The target is a metallopeptidase family protein from Nitrospirota, and the sequence may be one domain of it: MAVRVSREQFQLLAEKALVDIPRRYRKLFRNVSILVQDLPDEEDVRQTGVPVGELLGLFKGVSILEEDSFFAVPPPLPNAIYLYQKNIESVCRTEAELVREIRMTLLHEVGHYFGMTEEDLEEFENGRG

The starting binder is a 63-residue miniprotein with two main helices: MSYHLFPESEEEAAERFIKVMKILLKKLEKAEESGDEKKVRRIKKKMKLVYIYYELMLAILSQ

This is the structural model for those sequences.
């Protein structure tokens, strides 16, 4: 049976995952917001091609890799990592699994913020070890 | 994608990190041969960020 927690508890777990980032790297995330929704928006499902119930997170913004001096004007919206609470909960049976899944989903989207492609991330996350 | 085969050990994470870095090194060599200085800087920056990503992965594994 899938785990379910309140939005408030989920937000707390997501914030703890961010605090667990080693102190020397925390400055990289000053301009990135963590946003929680139940499910992805229809536009995001369309653009990613990932079924609505399977998209666990999404990075929206300009990656650190793509920040160029030609775009010295501040972006109109801050960088954001979205976590889709219902989808994440659906693959977890315990709170321990939920905490781990939040961390792994967050790390995946951090990879996109760092300019890693889905191919790069698949090598790290789905490689045959 | 979300729960599939995230590395279970630091040794496994290191093996995957090395594989990704080898790919980037090949791309760097090609960019250097072509004289594309902007691409060289971009790839070097990406390699630094991939290393940080790897260290964040290790932090999760130590939990």
């Amino acid at each position: 049976m899938a785990v379910r927690v309140s939005r408030e508890q989920f937000q707390l777990l997501a914030e703890k995952a961010l605090v667990d980032i080693p102190r020397r790297y925390r400055k990289l995330f000053r301009n990135v917001s963590i946003l929680v929704q139940d499910l992805p928006d229809e536009e995001d499902v369309r653009q990613t091609g990932v079924p609505v119930g399977e998209l666990l997170g999404l990075f929206k913004g300009v990656s650190i890799l793509e920040e160029d001096s030609f775009f010295a004007v501040p972006p109109p919206l801050p960088n954001a990592i979205y976590l889709y609470q219902k989808n994440i909960e659906s693959v977890c049976r315990t709170e321990a699994e939920l905490v781990r899944e939040i961390r792994m989903t967050l790390l995946h989207e951090v990879g996109h913020y760092f300019g890693m492609t889905e191919e790069d991330l698949e090598e790290f996350e789905n490689g045959r070890g | 994608m979300s729960y599939h085969l995230f590395p279970e050990s630091e040794e496994e994470a290191a093996e995957r990190f090395i594989k990704v870095m080898k790919i980037l090194l090949k791309k760097l060599e090609k960019a250097e041969e072509s004289g594309d200085e902007k691409k060289v800087r971009r790839i070097k920056k990406k390699m630094k960020l991939v290393y940080i990503y790897y260290e964040l992965m290790l932090a999760i594994l130590s939990q």

Let's look at the site. On the target, the middle is greasy: L28, L107, F114, M116, L121 and F124. Charge surrounds it, with R24, R103 and R128 on the basic side and E66, E119, D120, E123 and E125 on the acidic side. H108 opens the HEVGH stretch, the zinc-binding HExxH motif typical of metallopeptidases. The binder lays helix 2 along the greasy strip, while helix 1 sits near F124 and the loop after it.

Nothing here was measured; the structures and the binding effects are all computed. Each round makes a few swaps in the best design so far, and they carry forward only if the predicted binding improves.

## Round 1

The swaps are Y3R/R16N/K45Q/E55F. Y3 has no steady contact. R16 hydrogen-bonds to the backbone of target F124, E125 and G127, K45 to that of I64, and E55 pairs with R24 and Y25.

When Y3R/R16N/K45Q/E55F is modeled, the complex with the target is strongly destabilized, so we keep the start. The binder sits differently, N16 reaches only the backbone of M116, and Q45 has no steady contact. F55 just grazes Y25, and it probably hurts that an uncharged ring can't pair with R24.

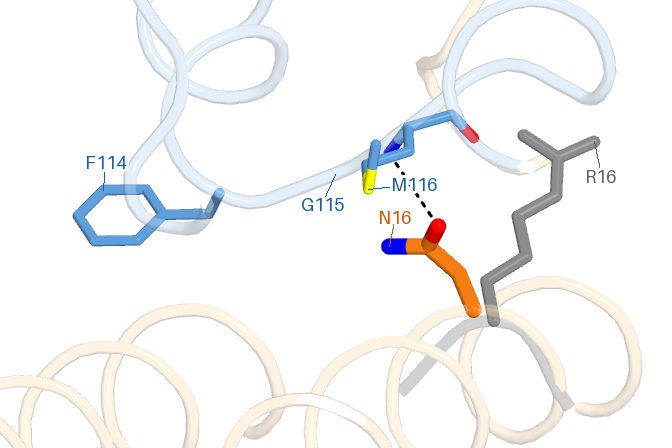
R16N near target residues F114, G115 and M116, with the old side chain gray, the new one orange, the target blue, and the old binder laid onto the new pose. These views use one predicted model apiece and draw its polar contacts as dashes; the text counts only contacts that most of the models share.

## Round 2

Now F6V/K38L/V50D/Y53H. F6 sits on target M104 and L107, V50 on M116 and F124, and K38 on nothing steady. Y53 fills the greasy center and hydrogen-bonds to E125.

The F6V/K38L/V50D/Y53H variant is predicted to lose a great deal of affinity, and the best design so far stands. H53 keeps part of the center but loses L121 and F124. D50 likely suffers most plainly: it puts a negative charge where valine met greasy side chains.

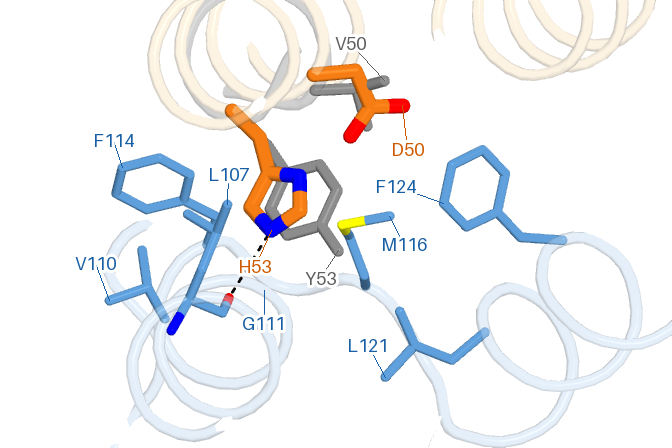
Y53H and V50D beside target residues L107, V110, G111, F114, M116, L121 and F124.

## Round 3

K46E/I52V/L61F/Q63M comes next. K46 forms a salt bridge with target D120, I52 nestles against Y25, L28 and F114, Q63 hydrogen-bonds to R103, and L61 has no steady contact.

With K46E/I52V/L61F/Q63M, the overall complex is predicted to be far more loosely bound, and we discard all four. V52 loses L28, and M63 trades its hydrogen bond for packing against D20 and R103. The likely problem is E46, now a negative charge close to D120.

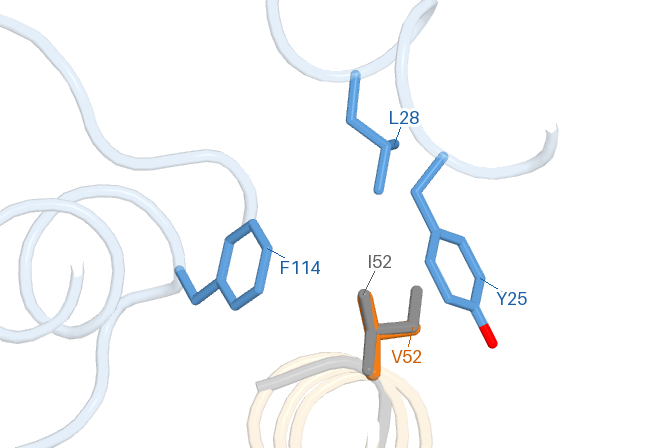
I52V against target residues Y25, L28 and F114.

## Round 4

This one is P7I/K19R/V20I/I52F. P7 grazes target F124, K19 pairs with E123, V20 lies on E123 and F124, and I52 is in its greasy spot.

P7I/K19R/V20I/I52F is likely a large setback, by prediction, and the start remains our reference. The model doesn't settle on a trustworthy pose, so the contacts can't tell us why.

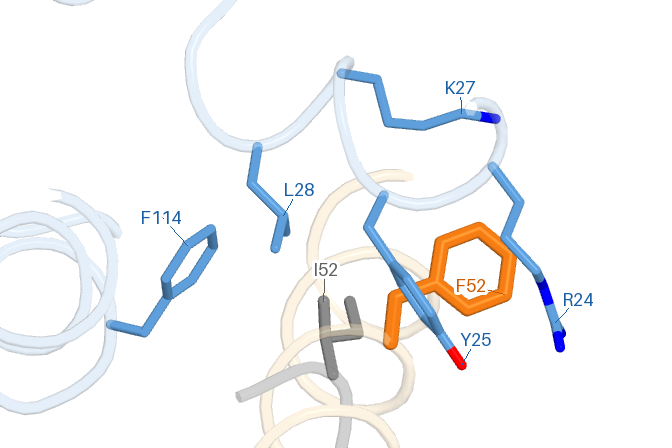
I52F near target residues R24, Y25, K27, L28 and F114.

## Round 5

We try E12R/R16Y/K38V/Q63A. E12 skims target G127 and G129, R16 holds its three backbone hydrogen bonds, Q63 bonds to R103, and K38 is idle.

When E12R/R16Y/K38V/Q63A is modeled, the complex is strongly destabilized, so nothing carries forward. Yet R12 gains a salt bridge with target E118, and Y16 finds M116, T117, E118 and L121. Those gains come in a different pose, and A63 touches nothing steadily. The contacts don't single out a cause.

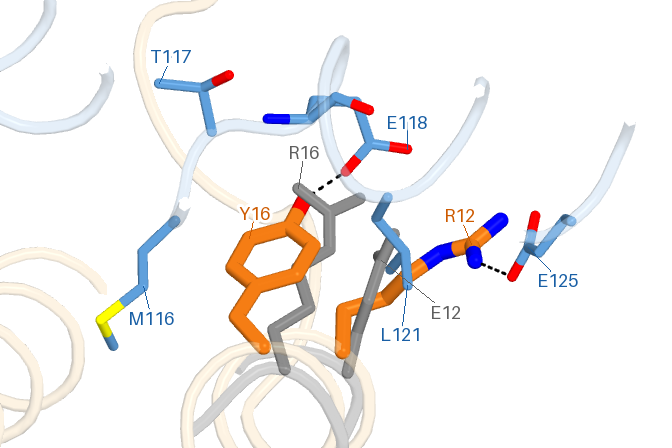
R16Y and E12R near target residues M116, T117, E118, L121 and E125, with the old binder laid onto the new pose.

## Round 6

Here we have Y3R/K46Q/I52E/L56E. I52 and L56 are both greasy contacts, L56 resting on target P22, L107 and F114. K46 pairs with D120, and Y3 is idle.

The Y3R/K46Q/I52E/L56E variant is predicted to lose affinity by a wide margin, and we stay put. The pose changes; E52 holds only Y25, and E56 holds Y25 and L107. Two glutamates facing a greasy surface are the likely trouble.

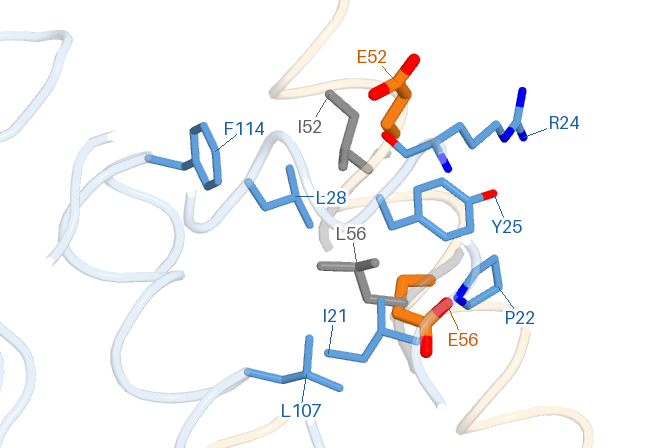
L56E and I52E around target residues I21, P22, R24, Y25, L28, L107 and F114.

## Round 7

The set is E12D/K46W/I52L/I60V. E12 skims the target's G127 and G129, K46 pairs with D120, I52 sits on Y25, L28 and F114, and I60 on R103 and L107.

With E12D/K46W/I52L/I60V, the overall complex seems more loosely bound in the prediction, and the swaps are dropped. In a changed pose, L52 loses F114 and V60 merely grazes M104. W46 meets I64 and E67 but, being uncharged, can't keep the salt bridge with D120, a likely part of the loss.

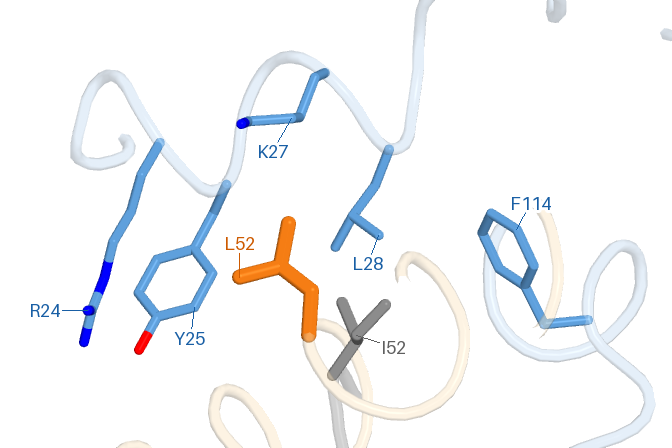
I52L near target residues R24, Y25, K27, L28 and F114.

## Round 8

Now R16K/Y53A/L56Y/M57Y. R16 has its backbone bonds, Y53 fills the greasy center, L56 covers target P22, L107 and F114, and M57 covers L107 and F124.

R16K/Y53A/L56Y/M57Y is likely a severe setback, again by prediction, and the start holds. Y56 and Y57 both find contacts in a different pose. A53, though, keeps only L28 and F114; it is probably too small to fill the space a large ring held.

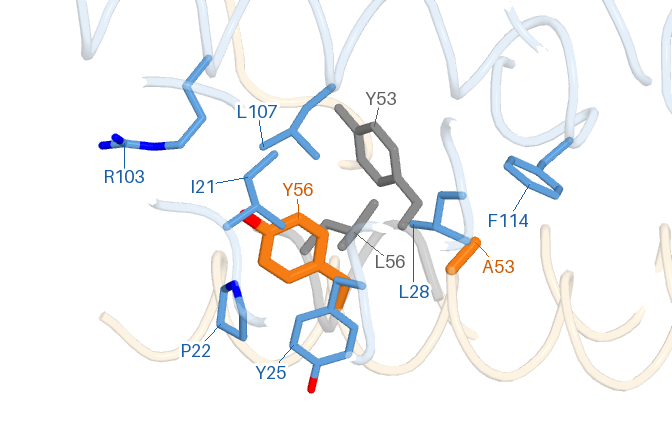
L56Y and Y53A beside target residues I21, P22, Y25, L28, R103, L107 and F114.

## Round 9

Y3K/R16F/E55L/A59E. Y3 is idle, R16 has its backbone bonds, E55 pairs with target R24 and Y25, and A59 rests on P22.

When Y3K/R16F/E55L/A59E is modeled, the complex is strongly destabilized, and we keep what we had. The pose differs, with F16 on F114 and G115. E59 takes over the pairing with R24 and Y25, so losing it at 55 can't be the whole story. The contacts leave this one open.

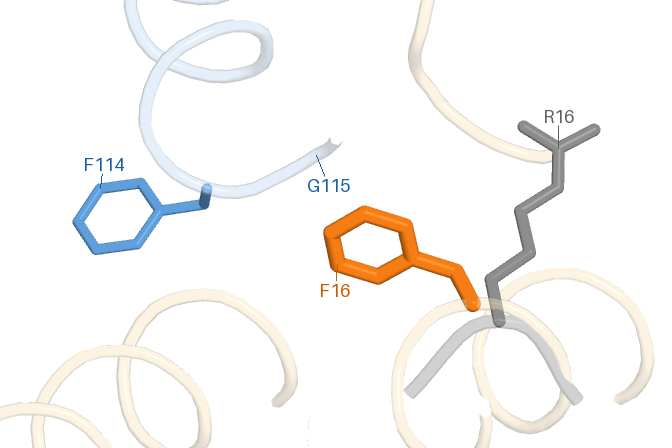
R16F near target residues F114 and G115, with the old binder laid onto the new pose.

## Round 10

Next, Y3F/L5F/L49P/V50L. L49 lies on target I64, L65 and F114, V50 on M116 and F124. L5 grazes E125 and N126, and Y3 is idle.

The Y3F/L5F/L49P/V50L variant is predicted to lose much of its affinity, so it goes no further. L50 keeps both contacts, but P49 keeps only F114, and neighboring R42 and K45 lose their polar contacts. Proline tends to disrupt helices, which is a likely reason.

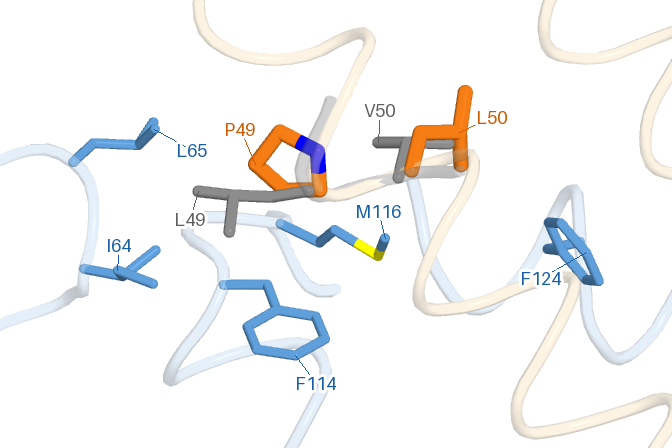
L49P and V50L near target residues I64, L65, F114, M116 and F124.

## Round 11

We swap L5N/R16D/Y53F/I60Y. L5 grazes target E125 and N126, R16 has its backbone bonds, Y53 fills the center and bonds to E125, and I60 touches R103 and L107.

With L5N/R16D/Y53F/I60Y, the overall complex seems more tightly bound by prediction, and all four carry forward. F53 keeps every greasy contact without the hydrogen bond, and D16 forms a salt bridge with R128. Y60 adds A17, D20 and M104, plus a hydrogen bond to A17's backbone. That longer reach may help, though no swap is isolated.

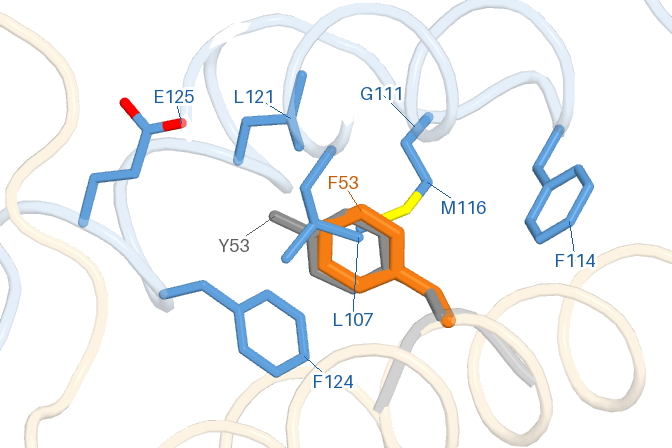
Y53F among target residues L107, G111, F114, M116, L121, F124 and E125.

## Round 12

From this new best design so far, R42K/V50P/E55R/Q63T. R42 pairs with target E66, V50 sits on M116 and F124, E55 pairs with R24, and Q63 touches D20 and R103.

R42K/V50P/E55R/Q63T is likely a major setback in the computed ranking, and round 11's design stays. T63 does bond to R103, but K42 has no steady contact and P50 only grazes F124. R55 sits near R24, and two positive charges there probably repel.

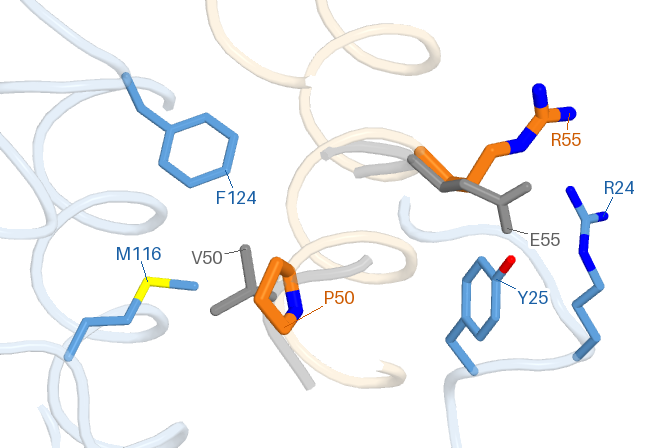
E55R and V50P near target residues R24, Y25, M116 and F124.

## Round 13

F6W/E15Q/K45Q/Y60W. F6 touches target M104, L107, H108, F124 and E125, E15 grazes R128, K45 bonds to I64's backbone, and Y60 has its new contacts.

When F6W/E15Q/K45Q/Y60W is modeled, the complex is strongly destabilized, and the swaps are left behind. W6 keeps all of F6's contacts, and W60 loses only M104. Q45 is shorter and uncharged, and it drops the bond to I64, which may matter more.

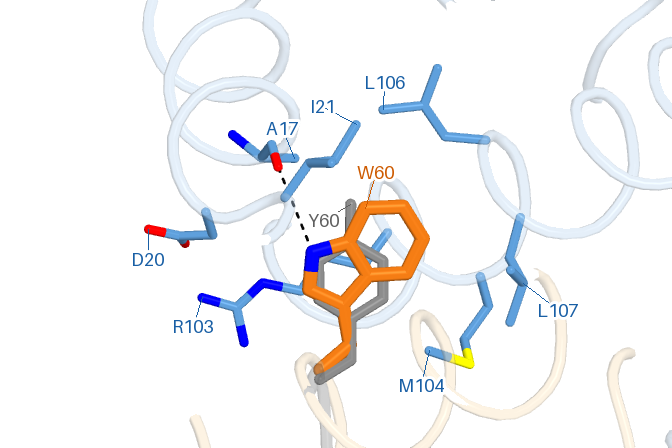
Y60W near target residues A17, D20, I21, R103, M104, L106 and L107.

## Round 14

Y3G/I23K/R42H/M57L. Y3 grazes target L56 and E125, I23 is idle, R42 pairs with E66, and M57 covers L107 and F124.

The Y3G/I23K/R42H/M57L variant is predicted to gain affinity, and all four join the best design so far. K23 forms salt bridges with E119 and E123, H42 keeps L65 but gives up E66, and L57 holds M57's contacts. The contacts don't settle which swap helps.

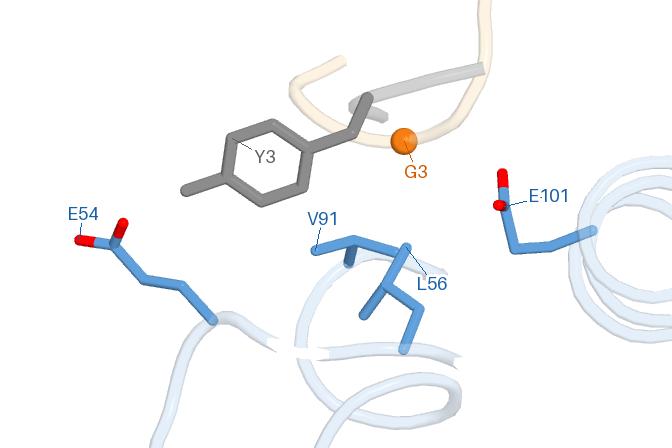
Y3G near target residues E54, L56, V91 and E101.

## Round 15

K19R/V20A/I52L/L57I are all modest changes. K19 grazes target E123, V20 lies on E123 and F124, I52 on Y25, L28 and F114, and L57 on L107 and F124.

With K19R/V20A/I52L/L57I, the overall complex seems more loosely bound, as predicted, and round 14's design stays. R19 gains contacts, while A20 and L52 keep theirs. I57 loses L107, and unswapped E55 loses its salt bridge with R24, perhaps the best clue.

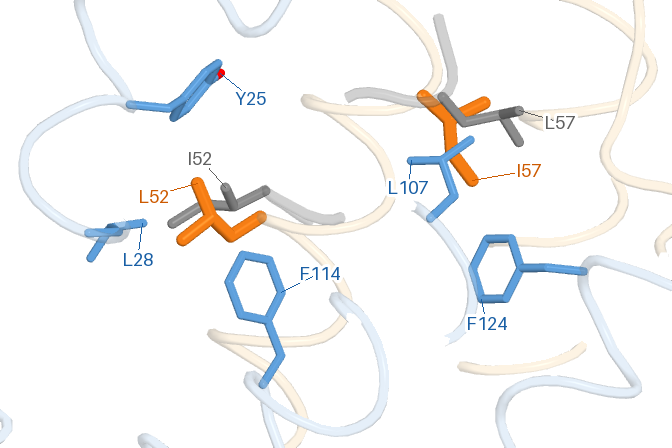
I52L and L57I beside target residues Y25, L28, L107, F114 and F124.

## Round 16

A13N/E15K/V50A/L57Y. A13 grazes target F124, E15 now pairs with R128, V50 sits on M116, and L57 on L107 and F124.

A13N/E15K/V50A/L57Y is likely a big setback, on the model's evidence, and we don't adopt it. N13 and A50 have no steady contact, and Y57 swaps F124 for M104. K15 is positive, like R128, so a favorable pairing is gone.

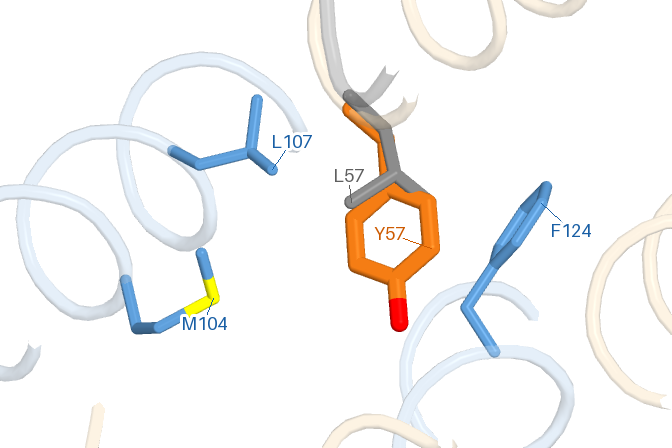
L57Y near target residues M104, L107 and F124.

## Round 17

A13K/E15R/Y51W/F53I. A13 grazes target F124, E15 pairs with R128, Y51 grazes Y25, and F53 fills the greasy center.

When A13K/E15R/Y51W/F53I is modeled, the complex is strongly destabilized, and round 14's design holds. K13, R15 and W51 have no steady contacts. I53 loses G111, M116 and L121, probably because it lacks the size of the aromatic ring.

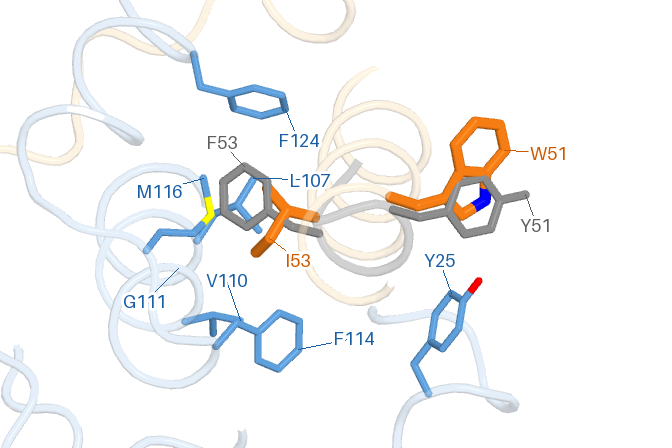
F53I and Y51W near target residues Y25, L107, V110, G111, F114, M116 and F124.

## Round 18

F6W/K45L/V50A/F53N. F6 and F53 make broad greasy contacts, K45 bonds to the backbone of target I64 and pairs with D68, and V50 sits on M116.

The F6W/K45L/V50A/F53N variant is predicted to lose affinity heavily, so all four are dropped. No reliable pose emerges, and we can't read a cause from contacts.

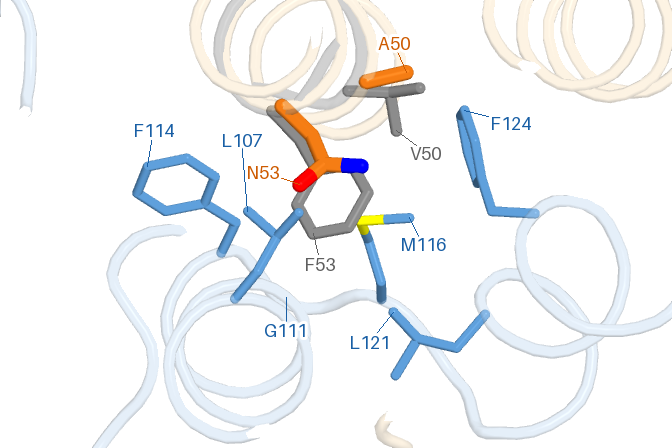
F53N and V50A near target residues L107, G111, F114, M116, L121 and F124, with the variant laid onto the earlier design's pose.

## Round 19

S2M/K23H/K38Y/R41W. S2 grazes target V91, K23 pairs with E119 and E123, and K38 and R41 are idle.

With S2M/K23H/K38Y/R41W, the overall complex seems about as tightly bound in the prediction, and the swaps aren't adopted. H23 loses both salt bridges, while unswapped H42 gains a hydrogen bond to E66. Y38 and W41 still touch nothing steadily, which likely explains their small effect.

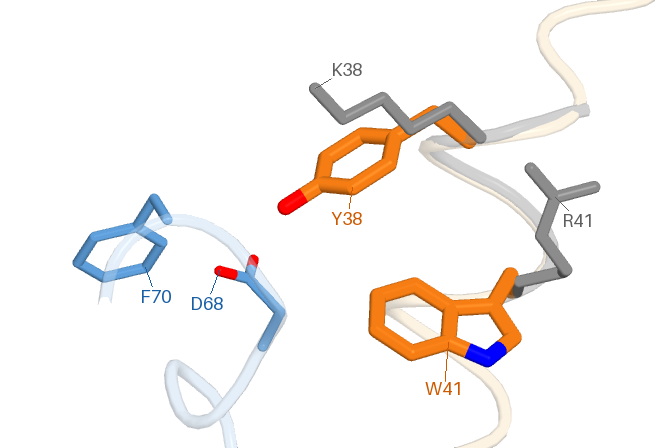
K38Y and R41W near target residues D68 and F70.

## Where we end up

The overall best is round 14's design, predicted to bind far better than the start. It carries Y3G, L5N, R16D, I23K, R42H, Y53F, M57L and I60Y: MSGHNFPESEEEAAEDFIKVMKKLLKKLEKAEESGDEKKVRHIKKKMKLVYIFYELLLAYLSQ

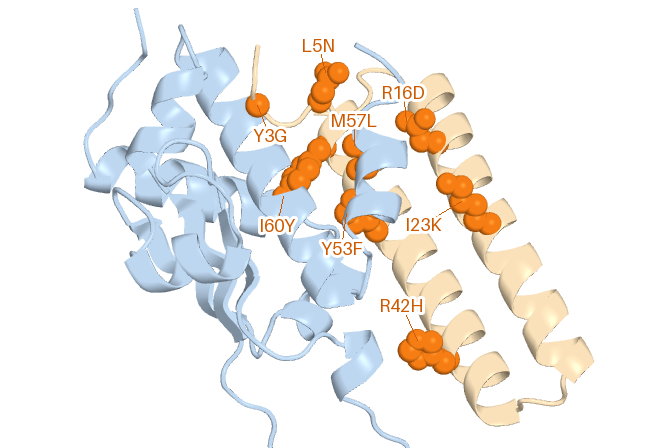
The whole final complex, with the target pale blue, the binder pale orange, and the side chains that differ from the start shown as orange spheres.

## What this target wants

The predictions favor a greasy face on helix 2. Position 53 wants a large aromatic: F is in the best design, while H, A, I and N all arrived in losing sets. Position 52 favors I, 50 favors V, and 56 and 57 favor L, with 49 best left as L. Avoid charge along this face, and avoid proline within the helix.

Around it, match charges. The predictions favor E55 facing target R24, K46 facing D120, K45 reaching I64's backbone, and E15 and D16 near R128. Every replacement tried at 55, 46, 45 and 15 came in a losing set. At 60, Y looks better than I, V or W.

Some positions look forgiving. The best design gives up the pairing between 42 and E66, and K23's salt bridges vanish in round 19 at no clear predicted cost.

Keep one doubt throughout: the swaps came in fours, so these are patterns across sets, not proof for any single residue, and only an experiment can show whether the design binds.